The target is a bacterial hypervirulence associated protein TUDOR domain-containing protein, or possibly one domain of it: MTEKHEPFSKGDRVAWNWGEGTGEATVVDTHTEDICLNIKGTDVKRRATPEDPAYTLRQDDGDRVLKSGSELTLIKKGDGK

The starting design is a 71-residue minibinder: SIRRQIEPYLWVTIRPRKYYTEIIITIRPSPTYEFEIVYRKGKNVFDIIDVMRDQGLSSYEIRRVLRVGGL

This is the structural model for those sequences.
């Protein structure tokens, strides 16, 4: 069973808490199957399932980041649009 | 292909393809949390640096990846 407060919704503001860098971004898409996105000419591959989805996020500078829901923390709930 | 370990959770694979060489960065901080970044050698290296940084790699780890990958 995945945790209750996941999945995140489009428009949610989230932060990641893994690695050295801290960052925050807005959720723009949810992936419940393995996903490969080309970000800045680089393929970023993530495992994803309905129980542990991956999310496409957009940072304030327009850059996309692909993160697993398990590494994200909610900053502010969006309105789902 | 050639595979090099930088950290217990960080691997670099150099994979030749028919028309290009791929540099694959594999990050596995735990048994259940794993992802890959696949870079085609010859593309803008500053873009892959930004991607690695956004994915949480330190400047030290990024420098090592670039060196191992021949970038």
């Amino acid at each position: 069973m995945t945790e209750k407060h996941e999945p995140f919704s489009k428009g949610d503001r989230v932060a990641w808490n893994w690695g050295e860098g801290t960052g925050e971004a807005t959720v723009v898409d949810t992936h419940t199957e393995d996903i490969c996105l080309n970000i800045k000419g680089t393929d970023v591959k993530r495992r994803a399932t309905p129980e542990d989805p991956a999310y496409t996020l957009r940072q304030d500078d327009g850059d996309r980041v692909l993160k697993s829901g398990s590494e994200l923390t909610l900053i502010k709930k969006g309105d789902g649009k | 292909s050639i595979r090099r370990q930088i950290e217990p959770y960080l691997w670099v694979t150099i994979r030749p393809r028919k028309y290009y060489t791929e540099i694959i960065i594999t990050i596995r901080p735990s048994p259940t949390y794993e992802f890959e970044i696949v870079y085609r050698k010859g593309k803008n290296v500053f873009d892959i640096i930004d991607v690695m940084r956004d994915q949480g790699l330190s400047s030290y780890e990024i420098r090592r990846v670039l060196r191992v990958g021949g970038l």

The site centres on a target strand that includes Thr42 to Arg46. The binder's fourth strand pairs with it through backbone hydrogen bonds, while the binder's first helix rests against target Ile39, Lys40, Thr42 and Val65. Nothing here is measured: every structure and every effect on binding is a computed prediction.

## Mutant 1: positions 47 and 54

Against the target, p.Asp47Pro + p.Asp54Leu makes for a worse predicted binder. In the parent sequence, meaning the best design so far, these helix aspartates lie against target Lys40 and Val65, respectively. The mutant cannot be placed reliably on the target. Proline may distort the helix, but the two changes are not separated.

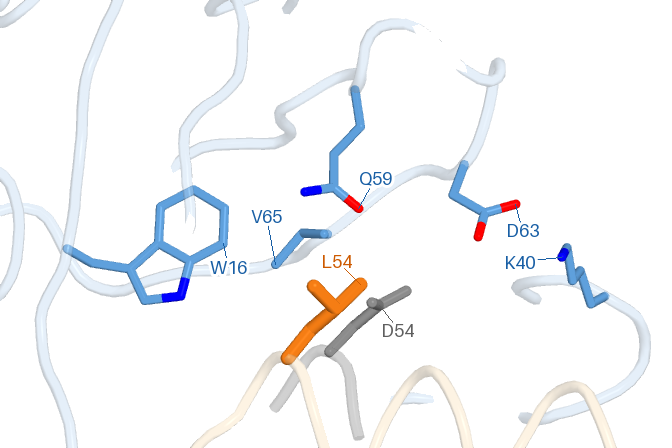
Close-up of p.Asp54Leu, with the old side chain in gray, the new one in orange, and target residues including Lys40, Asp63 and Val65 in blue. Dashes in these pictures mark polar contacts in a single prediction; a bond that most other predictions lack is treated as absent in the text.

## Mutant 2: positions 29 and 54

The p.Pro29Ala + p.Asp54Glu mutant is predicted to bind about as strongly as the parent sequence. Binder Ala29 grazes target Trp18, where proline had no stable contact. Binder Glu54 trades packing against target Val65 for a salt bridge with Lys40, but stays near the negative Asp63. Binder Val51 also loses target Thr42, so gains and losses may cancel.

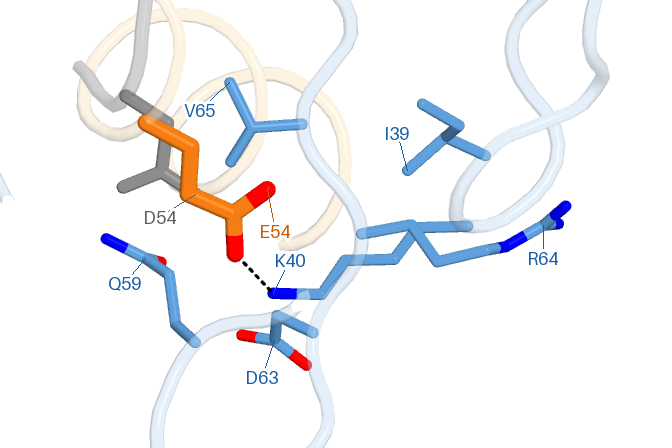
The p.Asp54Glu change beside target Lys40, Asp63 and Val65.

## Mutant 3: positions 29 and 55

With p.Pro29Ile + p.Gln55Trp in place, the target is expected to be engaged less well than by the parent sequence. Binder Pro29 has no steady partner, but Gln55 hydrogen-bonds to target Arg46. Bulky tryptophan cannot accept that bond, a plausible cause, although the mutant yields no trustworthy arrangement to inspect.

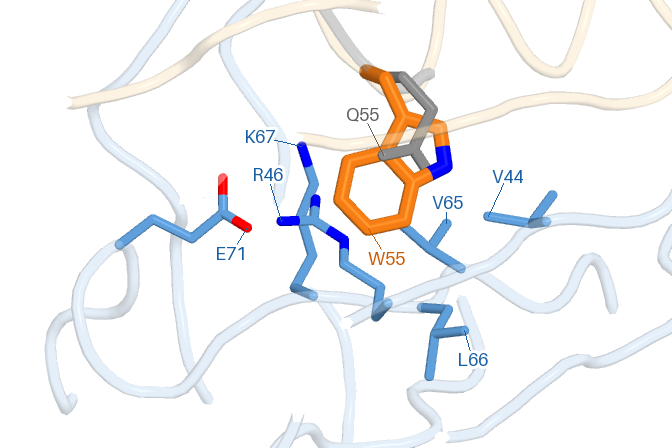
The p.Gln55Trp change laid onto the parent's pose, near target Val44, Arg46 and Leu66.

## Mutant 4: position 55

For p.Gln55Lys, predicted affinity is lower than the parent's. This time the glutamine changes alone, and again no dependable complex emerges. Lysine would replace a hydrogen-bond acceptor with a positive charge beside target Arg46, which suggests that the neutral amide matters.

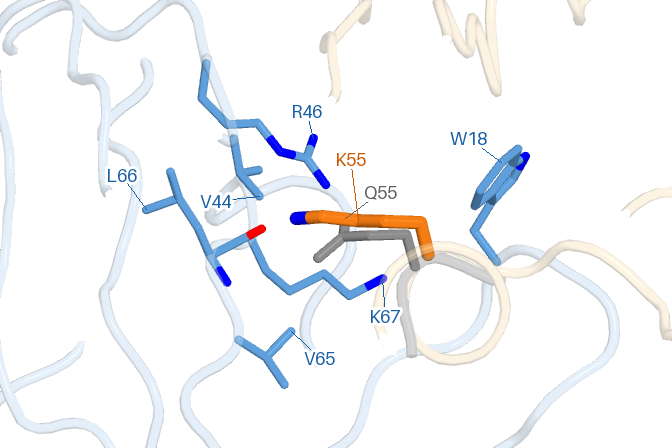
The p.Gln55Lys change laid onto the parent's pose, near target Arg46, Leu66 and Lys67.

## Mutant 5: position 33

The p.Tyr33Asp change makes for essentially unchanged predicted binding. On the binder's fourth strand, tyrosine hydrogen-bonds to target Arg46 and Glu71 and leans on the latter. Aspartate forms a salt bridge with Arg46 but brings a negative charge close to Glu71, so repulsion probably offsets the attraction.

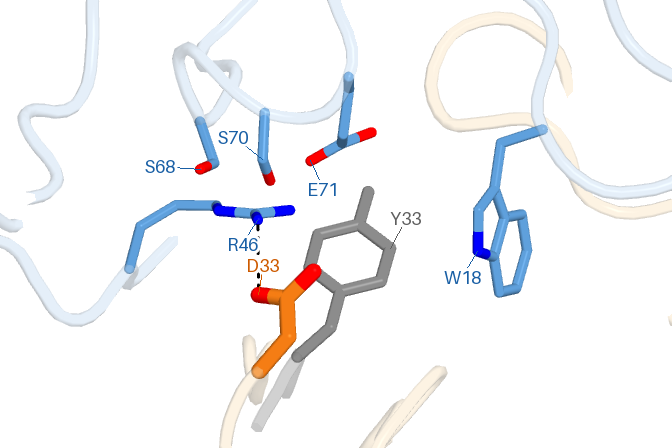
The p.Tyr33Asp change with target Arg46, Ser68, Ser70 and Glu71.

## Mutant 6: position 48

The p.Ile48Arg mutant is computed to bind more weakly than the parent sequence. Isoleucine reaches from the binder's helix to pack against target Thr42. A long, charged arginine may fit that spot poorly, though its contacts are unknown because the mutant's placement is uncertain.

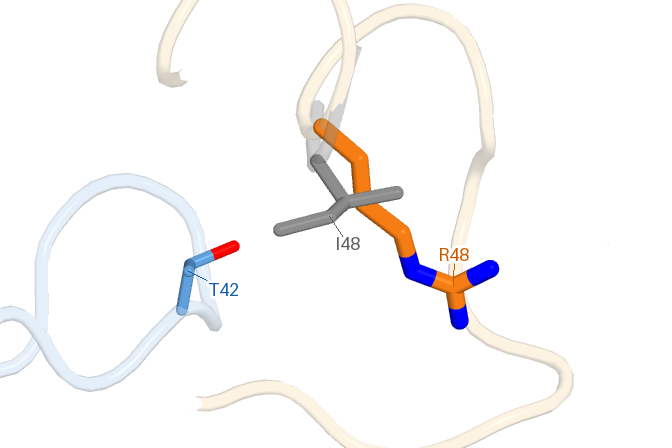
The p.Ile48Arg change next to target Thr42.

## Mutant 7: position 56

With p.Gly56Asn in place, modelled engagement is worse than the parent's. The glycine sits in a binder loop just past the first helix, only brushing target Trp18 and Gly19. The mutant has no convincing binding geometry, perhaps because this turn needs glycine's flexibility or lacks room for a side chain.

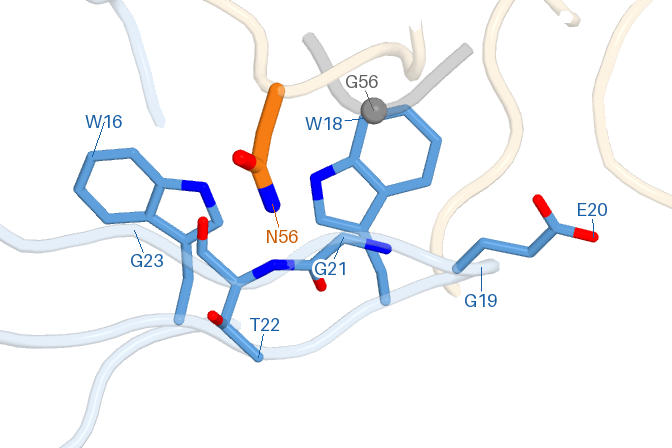
The p.Gly56Asn change near target Trp18, Gly19, Glu20 and Gly21.

## Mutant 8: position 37

Predicted affinity for p.Ile37Pro falls below the parent's. Binder Ile37 rests on target Thr42, and its neighbours Glu36 and Val38 make backbone bonds to target Lys45 and Asp43. No reliable complex is found with proline, which lacks a backbone NH and likely disrupts the pairing strand.

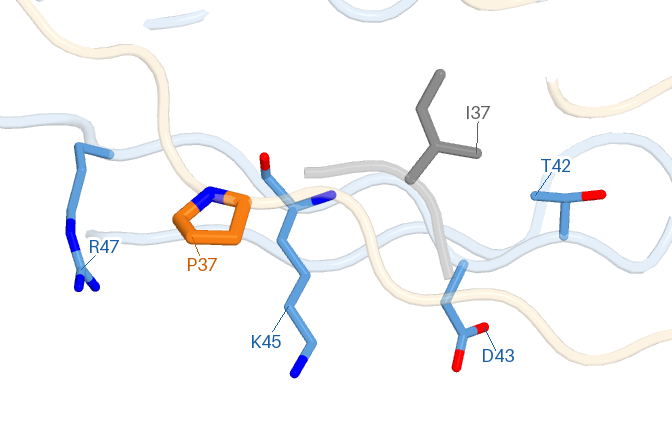
The p.Ile37Pro change laid onto the parent's pose, near target Thr42, Asp43 and Lys45.

## Mutant 9: position 34

Against the target, p.Glu34Ala makes for a binder predicted to be about as good as its parent. Glutamate and alanine both just skim target Arg47 from the fourth strand, so this side chain seems to contribute little in this background.

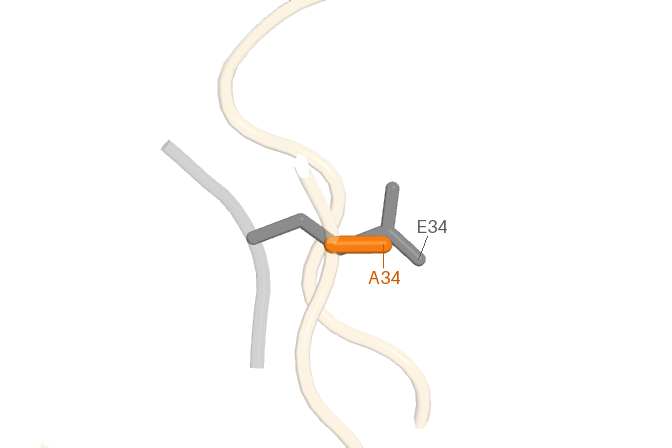
The p.Glu34Ala change, with no target residue close enough to draw.

## Mutant 10: positions 29 and 33

The p.Pro29Leu + p.Tyr33Asn mutant is predicted to bind more strongly than the parent sequence. Binder Leu29, on the third strand, packs against target Trp18 and Glu71, where proline had no lasting contact. Binder Asn33 keeps tyrosine's hydrogen bonds to target Arg46 and Glu71 with a smaller side chain, whose amide can both accept and donate. Binder Ile37 and Val51 lose their packing against target Thr42. This comparison cannot divide the credit, and both changes pass into the new parent sequence.

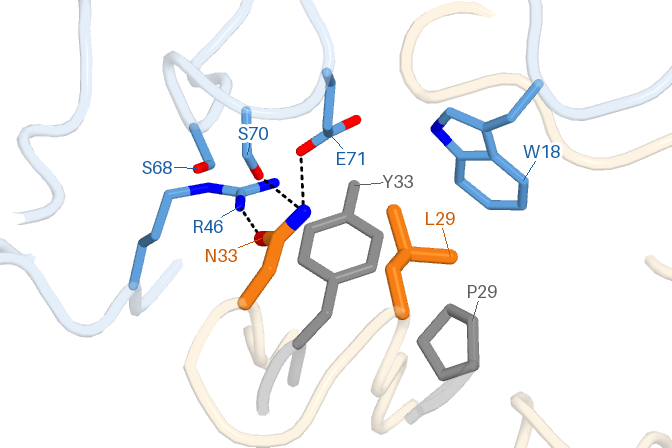
The p.Pro29Leu + p.Tyr33Asn changes with target Trp18, Arg46 and Glu71.

## Mutant 11: positions 33 and 34

With p.Asn33Ser + p.Glu34Gln in place, predicted engagement is poorer than the new parent's. The shorter Ser33 keeps only a hydrogen bond to target Glu71, losing Arg46. In this parent, binder Glu34 makes a backbone bond and a salt bridge with target Arg47, whereas Gln34 only grazes that stretch. Binder Val38 also stops packing against target Lys45. The strand appears to loosen, and either change could be responsible.

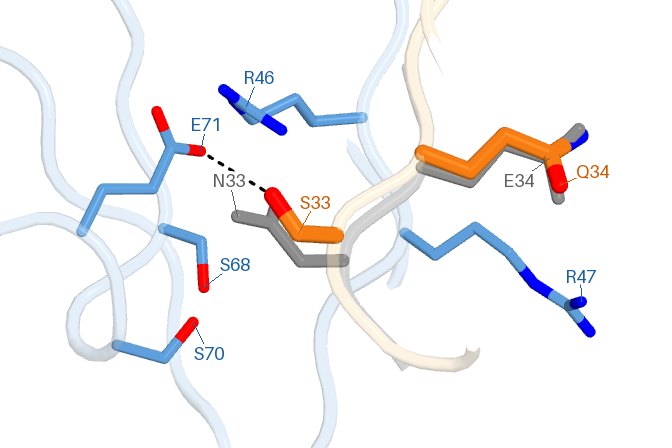
The p.Asn33Ser + p.Glu34Gln changes with target Arg46, Arg47 and Glu71.

## Mutant 12: position 47

For p.Asp47Glu, computed affinity is lower than the parent's. Both acidic side chains lie against target Lys40 from the binder's helix, and glutamate is just one methylene longer. The contacts do not explain the drop.

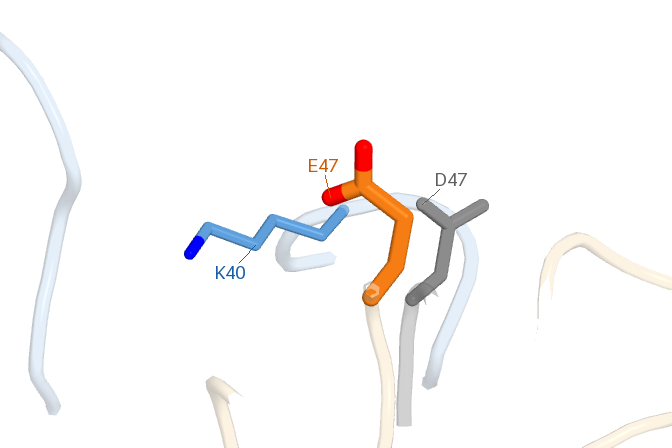
The p.Asp47Glu change beside target Lys40.

## Mutant 13: position 35

The p.Phe35Val change makes for a far better predicted binder. Both residues pack against target Arg46, so the contacts alone do not account for so large a gain. Valine is small and beta-branched, which favors strand geometry and may let the paired strands settle together more easily. Val35 joins the parent sequence.

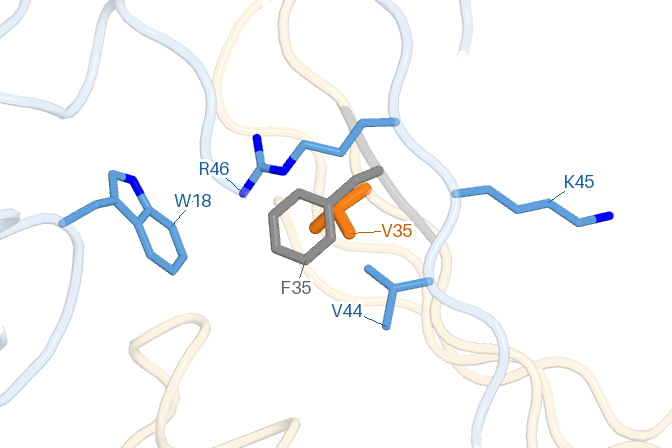
The p.Phe35Val change with target Trp18, Val44, Lys45 and Arg46.

## Mutant 14: position 39

The p.Tyr39Trp mutant is expected to bind about as strongly as the parent sequence. Either aromatic ring hardly reaches target Thr42 from the fourth strand, so extra bulk seems to buy nothing. Elsewhere, binder Asn33 swaps a hydrogen bond with target Arg46 for one with Ser68. The parent keeps Tyr39.

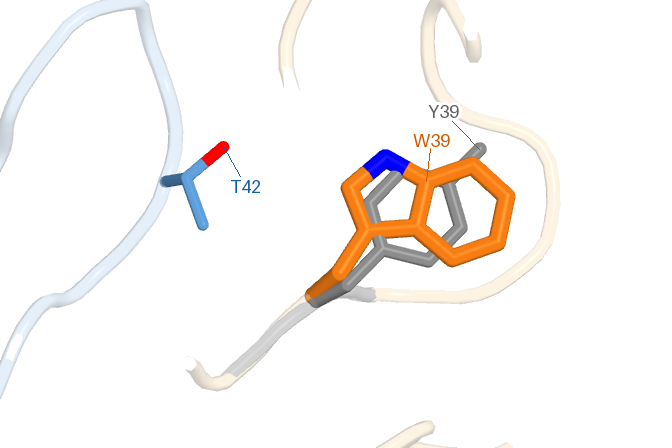
The p.Tyr39Trp change near target Thr42.

## Mutant 15: position 37

With p.Ile37Leu in place, the target is predicted to be engaged better than by the parent sequence. Isoleucine now only brushes target Thr42 and Asp43, while leucine packs against Val44. Branching one carbon farther from the backbone may help it reach that hydrophobic partner. Binder Asn33 also gains packing against target Glu71, and Leu37 is carried forward.

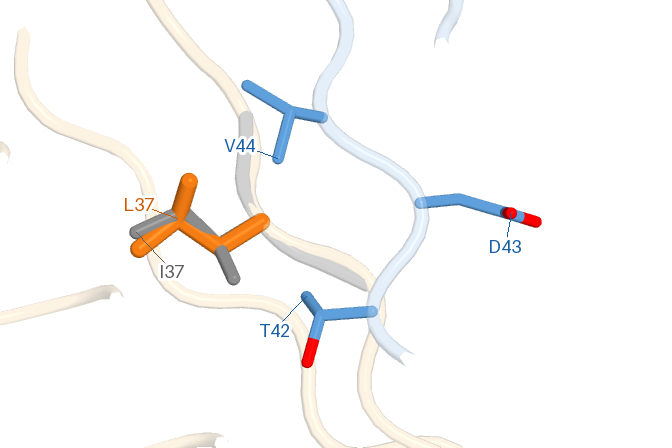
The p.Ile37Leu change with target Thr42, Asp43 and Val44.

## Mutant 16: position 29

For p.Leu29Pro, predicted affinity is similar to the parent's. The restored proline lies against target Trp18, as leucine does. Binder Asn33 exchanges a hydrogen bond with target Ser70 for one with Glu71, and binder Thr32 loses its bond to target Asp52. Leucine stays, but looks dispensable here. That hints that Asn33 drove the gain in mutant 10, although the background has since changed.

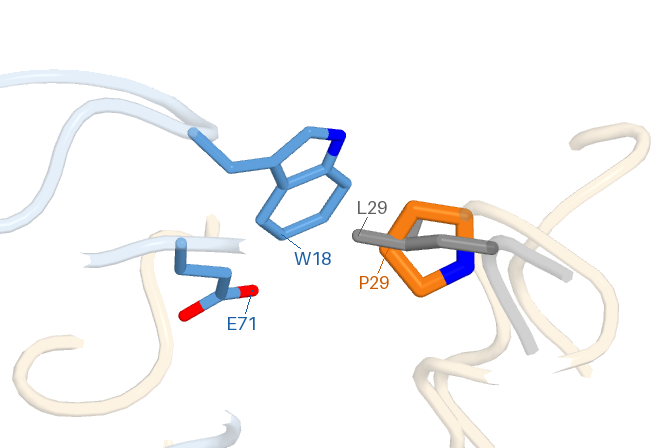
The p.Leu29Pro change with target Trp18 and Glu71.

## What this target wants

The best design carries p.Pro29Leu + p.Tyr33Asn + p.Phe35Val + p.Ile37Leu. Its interface is modelled with confidence, and it is predicted to bind far better than the starting design: SIRRQIEPYLWVTIRPRKYYTEIIITIRLSPTNEVELVYRKGKNVFDIIDVMRDQGLSSYEIRRVLRVGGL

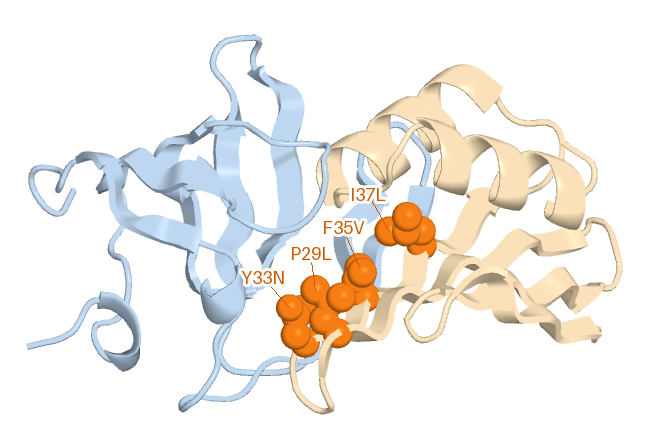
The whole final complex, with the target in pale blue, the binder in pale orange and side chains that differ from the start as orange spheres.

The predictions favor a binder that pairs strand to strand, with the backbones of its residues 34, 36 and 38 bonded to target Arg47, Lys45 and Asp43. Between them, they favor a compact valine at 35 against target Arg46 and a leucine at 37 against target Val44. Position 33 appears to suit a neutral amide that can both donate and accept hydrogen bonds among target Arg46, Ser70 and Glu71. Binder Tyr9, Ile27 and either leucine or proline at 29 cover target Trp18.

In and around the binder's helix, the predictions favor keeping aspartate at 47 beside target Lys40, isoleucine at 48 on target Thr42, and glutamine at 55 to bond with target Arg46 and the Leu66 backbone. They also favor glycine at 56, whose backbone bonds to target Glu20.

They disfavor proline in the pairing strand, a bulky ring at 35, positive charges at 48 or 55, and even the modest extra length of glutamate at 47 or the added side chain of asparagine at 56.